# A minibinder on the edge of a methyltransferase strand

The surface this binder covers is an extended strand near the target's N-terminus, together with the hydrophobic side chains beside it. The target is a methyltransferase family protein from an unclassified Rhizobium, and the sequence may represent only one domain.

Target sequence: MPGRGFDLWYSRLVLQHNPPPVTLSILEKAFSGLPPHGVAIVHVRTHEDGYSFKVADYLKGGFKLDMEMHSTPQHSILELADKTGCRLFELHEEPGHIDNVTSIFVFVKK

Starting binder, 92 residues: GIRITIDGTKVSLEATPESILELKKKRKVVLGNEGGVKVEIYVEDNSLVVELEMPRKSLEETIKLVYNLPKPLERFEDYFDAIFIFVRFRDN

Binder residues 83 to 89, in its sixth strand, pair through backbone hydrogen bonds with the target stretch from Asp7 to Arg12. The binder's second helix lies over target Leu8, Val39 and Ile41. All structures are computed, and each effect comes from comparing predicted interfaces, with nothing measured. Each candidate is made from, and judged against, the best design so far, called the parent. Edited residues always belong to the binder.

## The helix face and the paired strand

Thr62 to Phe, in the second helix, is predicted to destabilize the complex. The threonine rests against target Val39, whereas the phenylalanine candidate cannot be placed reliably on the target. A large ring may not fit where the short side chain sits.

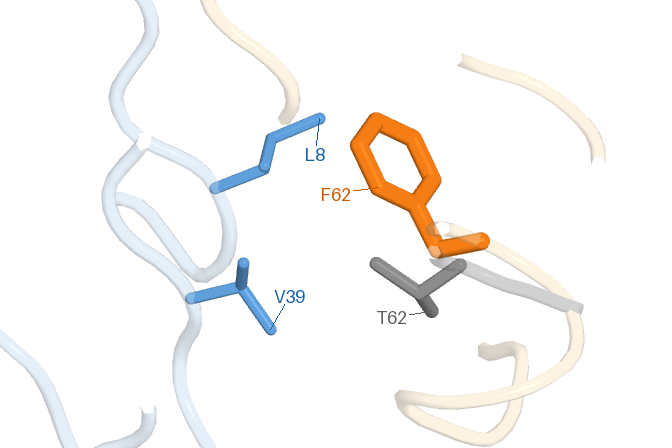
Thr62 to Phe, overlaid on the parent's pose near target Leu8 and Val39, with the old side chain gray, the new one orange and target residues blue. These views use one predicted model apiece and draw its polar contacts as dashes; the discussion ignores those that don't recur across predictions.

With Phe84 to Val, in the paired strand, the modelled interaction gets much stronger, and this candidate becomes the parent. The phenylalanine touches target Ser11 and Val14; the valine meets Trp9 instead, and the binder shifts. Binder Leu59 moves onto Val39, Ile63 reaches Ile41, and Tyr67 gains a hydrogen bond involving the backbone with target Tyr10. The salt bridge from binder Arg56 to Asp7 is lost. Valine suits a strand, but the benefit may owe more to the reseating of the whole interface.

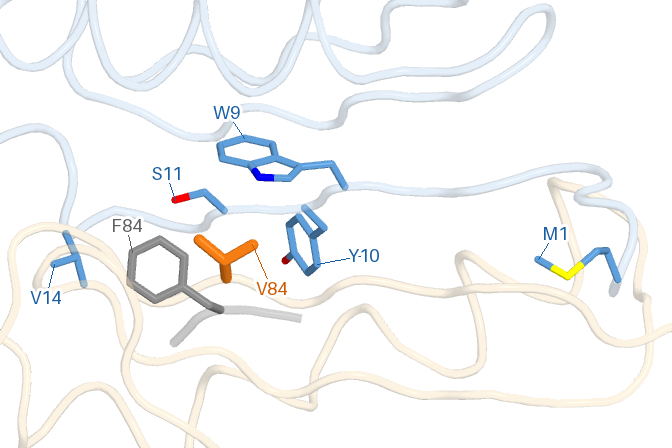
Phe84 to Val, with target Trp9, Ser11 and Val14.

Predicted affinity falls sharply with Leu52 to Ile, in the fifth strand. Neither side chain makes a lasting contact with the target, though the link between binder Tyr67 and target Tyr10 disappears. The contacts do not explain so large a loss; branching next to the backbone may disturb the binder's own packing.

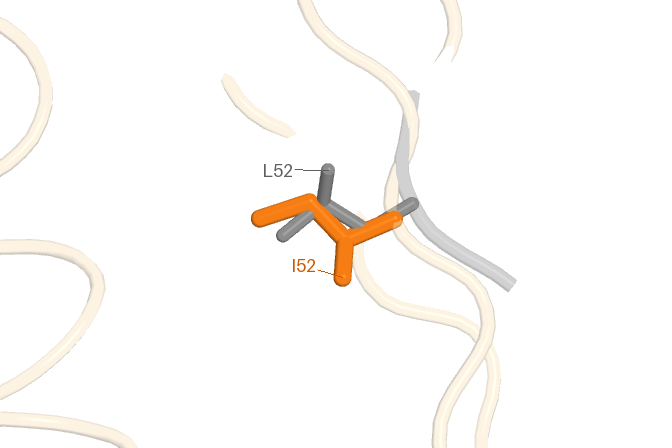
Leu52 to Ile, with no target residue near enough to draw.

A candidate combining Lys25 to Arg, Arg75 to Lys and Val84 to Tyr is far inferior by the score. Positions 25 and 75 have no persistent target contact before or after. The tyrosine keeps target Trp9 and adds Ser11 and Ile26, but the binder shifts and its Ile63 leaves Ile41. No single edit can be blamed, and extra contacts at one site evidently do not guarantee a better interface.

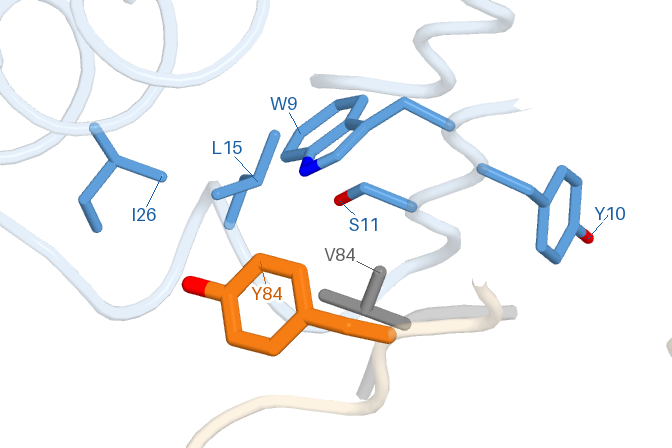
Val84 to Tyr, with target Trp9, Ser11 and Ile26.

Together, Lys25 to Arg, Val49 to Ile and Phe89 to Leu are predicted to destabilize the complex severely. In the parent, the first two positions make no regular target contact, and Phe89 only grazes target Asp7. The candidate has no dependable docked arrangement, so the cause remains unclear.

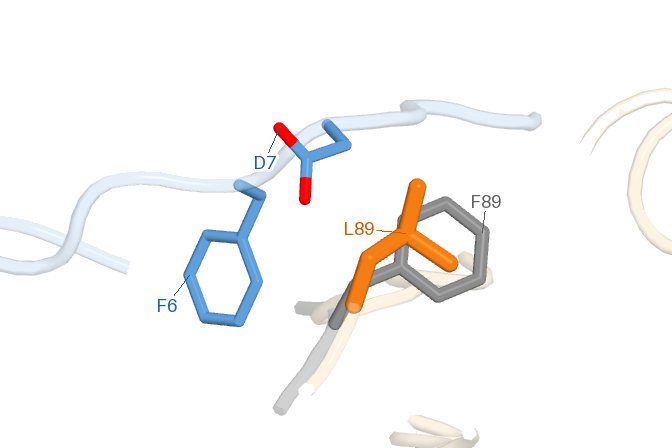
Phe89 to Leu, beside target Phe6 and Asp7.

Leu59 to Ile makes the modelled interaction weaker. This helix position keeps its contact with target Val39 and even adds Leu8, so the contacts alone do not account for the decline. Isoleucine is less comfortable in a helix than leucine, and its shape may fit this patch less well.

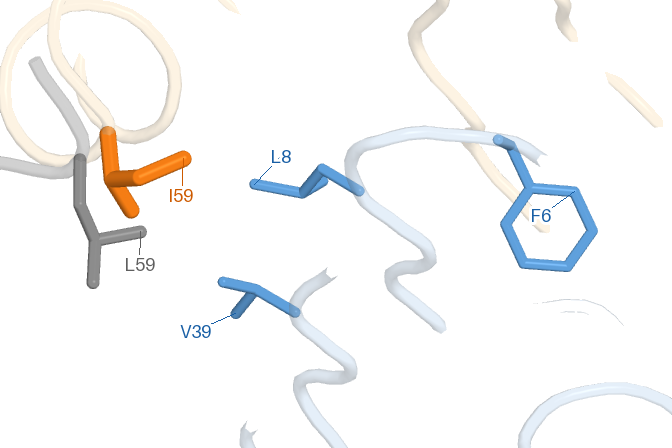
Leu59 to Ile, with target Phe6, Leu8 and Val39.

## The loop and both ends of the contact surface

Phe80 to Glu, in the loop before the paired strand, brings a steep fall in predicted affinity. The phenylalanine brushes target Val14, while the glutamate finds no stable partner. The binder moves, separating its Leu59 from Val39 and its Ile63 from Ile41. The ring may help organize the loop in a way that a charged side chain cannot.

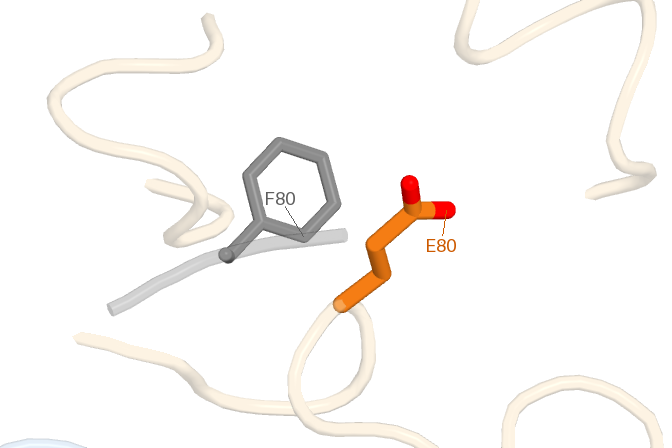
Phe80 to Glu, with the parent overlaid on the new pose and no target residue in drawing range.

The modelled interaction gets much weaker when Pro70 to Leu, Glu74 to Pro and Phe89 to Glu are made together. In the parent, Pro70 lies against target Tyr10 and Arg12, and Glu74 forms a salt bridge with Arg12. No credible pose emerges for the candidate. Removing that bridge, putting a new proline in the helix and placing an acid near target Asp7 are all plausible causes.

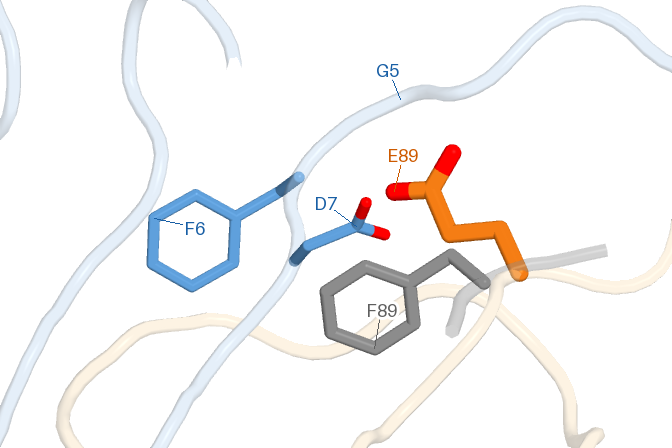
Phe89 to Glu, overlaid on the parent's pose near target Gly5, Phe6 and Asp7.

Glu74 to Tyr, Val84 to Gly and Arg88 to Pro give a candidate that is greatly inferior by the score. Its placement is too uncertain to read contacts from. The edits remove the acid facing target Arg12, the side chain touching Trp9 and an arginine close to the like-charged Arg4. Glycine and proline both tend to disrupt strands, which may outweigh any relief from repulsion.

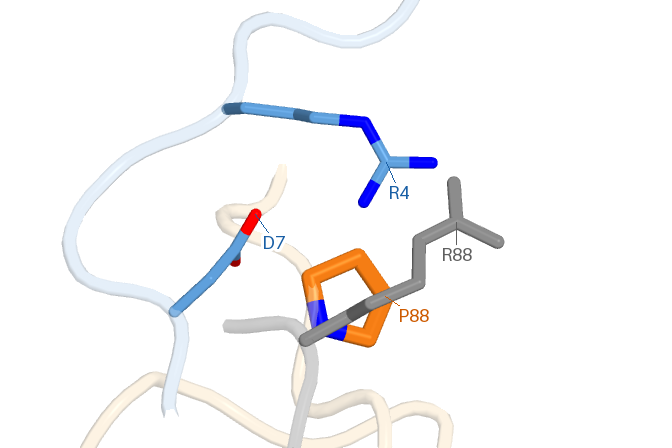
Arg88 to Pro, overlaid on the parent's pose near target Arg4 and Asp7.

## Around target Tyr10 and the hydrophobic patch

Predicted affinity falls with Ile85 to Thr, in the middle of the paired strand. Both residues hydrogen-bond to the backbone of target Tyr10 and touch that residue. However, binder Tyr67 and Pro70 lose their contacts with it, and binder Ile63 trades target Ile41 for Phe89. A smaller, more polar side chain probably supports this hydrophobic cluster less well, even with the backbone pairing intact.

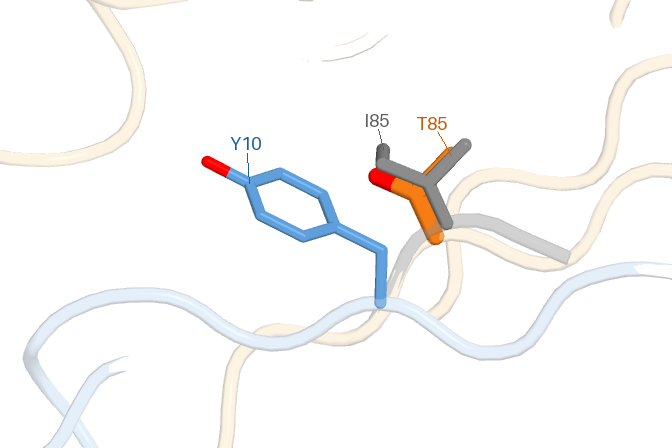
Ile85 to Thr, against target Tyr10.

Leu59 to Tyr is predicted to be strongly destabilizing. Leucine sits against target Val39, but with tyrosine the binder has no well-defined position. Taken with the isoleucine result, this suggests a site sensitive to both size and shape.

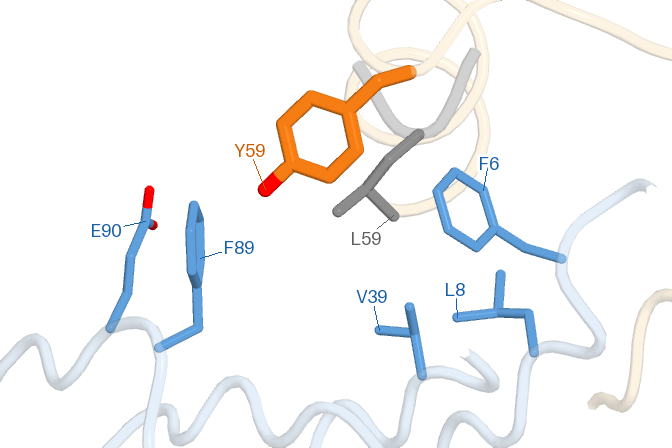
Leu59 to Tyr, among target Leu8, Val39, Phe89 and Glu90.

After Pro70 to Arg, the modelled interaction is weaker. Proline contacts target Tyr10 and Arg12; arginine keeps Tyr10 but brings a positive charge close to Arg12. The binder shifts, and its Glu77 replaces Glu74 as that residue's salt-bridge partner. Charge repulsion is a likely contributor.

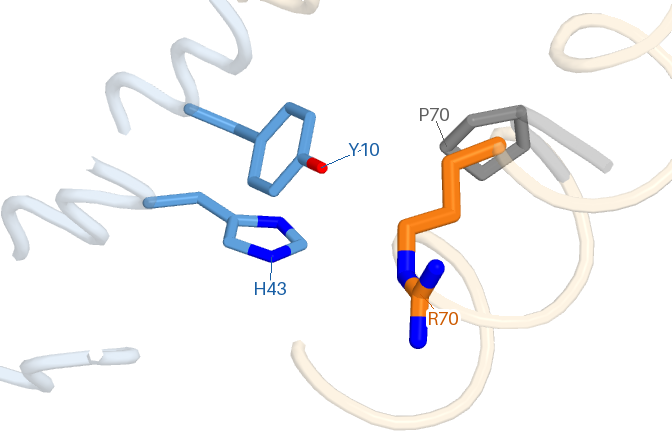
Pro70 to Arg, with the parent overlaid on the new pose near target Tyr10 and His43.

Combining Leu59 to Ile, Glu74 to Phe and Arg88 to His lowers predicted affinity greatly. The parent's residues meet target Val39, Arg12 and Arg4, respectively, but the candidate yields no trustworthy pose. Ile59 is already unfavorable alone, and losing the salt bridge to Arg12 may add to the cost.

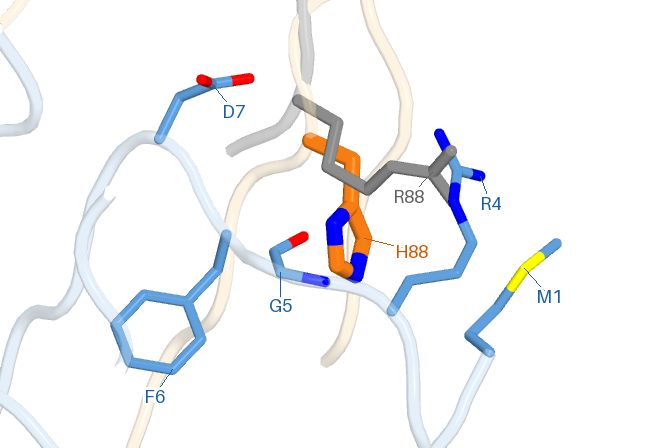
Arg88 to His, near target Arg4, Phe6 and Asp7.

## The strand beside target Phe6 and Trp9

The candidate with Val84 to Tyr, Phe86 to Leu and Phe89 to Leu is superior by the score and becomes the parent. Tyr84 keeps target Trp9 and adds Ser11. Where Phe86 only skims target Leu8, Leu86 nestles against Phe6 and Trp9. Leu89 turns a marginal contact with Asp7 into a closer one with a backbone hydrogen bond. Elsewhere, binder Ala82 reaches Ile26, and Arg88 loses its close approach to the like-charged Arg4.

Flexible leucines may let the strand settle against the target's rings, but no edit is isolated here. Tyr84 and Leu89 each also occur in an earlier, much poorer candidate, so their value has to be read alongside the edits that accompany them.

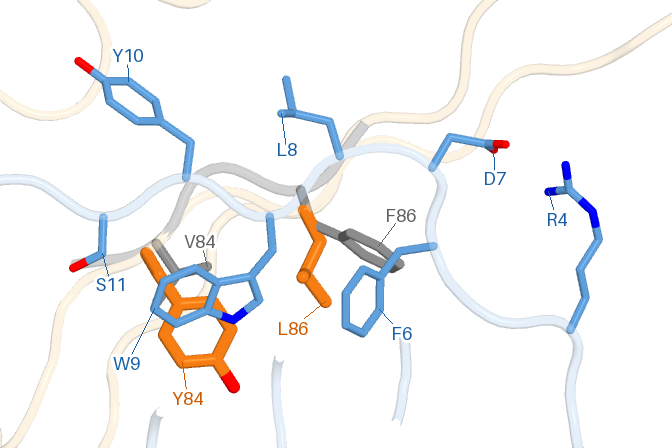
Phe86 to Leu and Val84 to Tyr, with target Phe6, Trp9 and Ser11.

## The second helix and the supporting strands

Pro70 to Gly leaves predicted affinity essentially unchanged, and the parent is kept. Glycine gives up the contact with target Arg12 and only just reaches Tyr10. Binder Val66 and Tyr67 make new contacts with Tyr10 and Arg12, respectively, perhaps compensating. The Tyr67 hydrogen bond also disappears, so its loss in poorer candidates need not be the reason they fare badly.

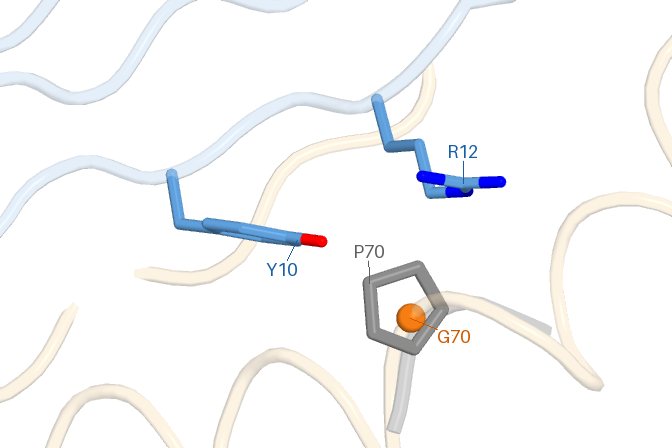
Pro70 to Gly, beside target Tyr10 and Arg12.

Val66 to Lys, Leu86 to Ile and Leu89 to Tyr are together predicted to destabilize the complex. Positions 86 and 89 keep their partners. Lys66 replaces light contacts with target Leu8 and Tyr10 by touching Ile41 and forming a salt bridge with Glu90. The binder shifts, however, taking its Leu59 off Val39 and its Ile63 off Ile41. The new bridge may not repay that lost packing, though the edits cannot be judged separately.

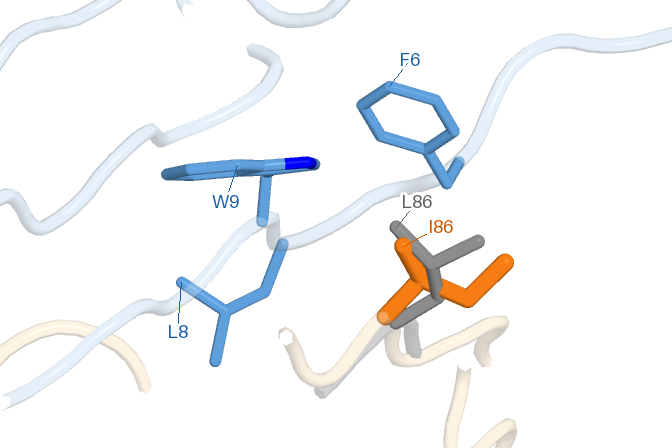
Leu86 to Ile, with target Phe6, Leu8 and Trp9.

Ala15 to Val, in the second strand, makes no appreciable difference to the modelled interaction, so the parent stands. Neither residue engages the target consistently, and the binder seems to accommodate the extra bulk.

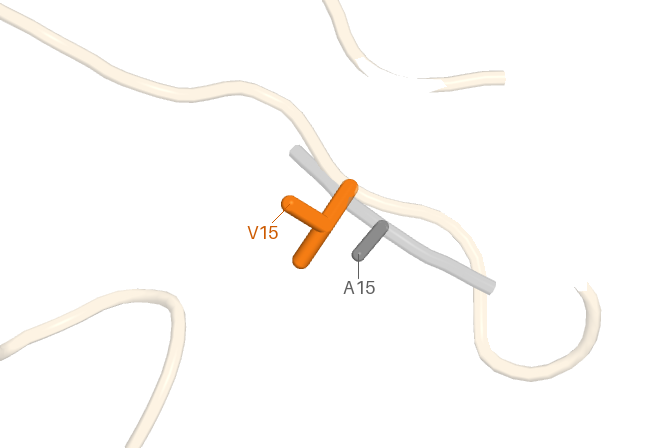
Ala15 to Val, with no target residue close enough to show.

## What the target asks of a binder

The best design overall carries Tyr84, Leu86 and Leu89 in place of three starting phenylalanines. It is far superior to the start by the score, and its interface is predicted with confidence.

Final binder: GIRITIDGTKVSLEATPESILELKKKRKVVLGNEGGVKVEIYVEDNSLVVELEMPRKSLEETIKLVYNLPKPLERFEDYFDAIYILVRLRDN

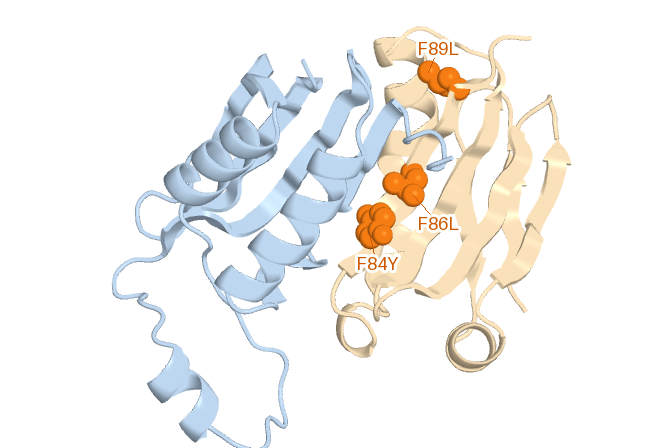
The final complex, with the target pale blue, the binder pale orange and side chains that differ from the start as orange spheres.

The predictions favor a binder strand that pairs with the target backbone, with Val87 bonded to Asp7 and Leu8, and Ile85 to Tyr10. Position 85 does better hydrophobic than polar. The best combination puts Tyr84 against target Trp9 and Ser11, Leu86 against Phe6 and Trp9, and Leu89 beside Asp7; valine also serves well at 84.

In the helix, they favor aliphatic side chains, Leu59 on target Val39 and Ile63 on Ile41, with a small residue at 62 and proline or glycine at 70. Salt bridges flank this core in the final model, joining binder Glu74 to Arg12, Arg56 to Asp7 and Asp45 to Lys29, although none is tested alone.

The predictions disfavor aromatic rings at 59 and 62, isoleucine at 59, a positive charge at 70 and an acid at 80. Glycine and proline in the paired strand are suspect too, though seen only in combination. Finally, Leu52 and Phe80 appear worth keeping, even though they have little or no direct contact with the target.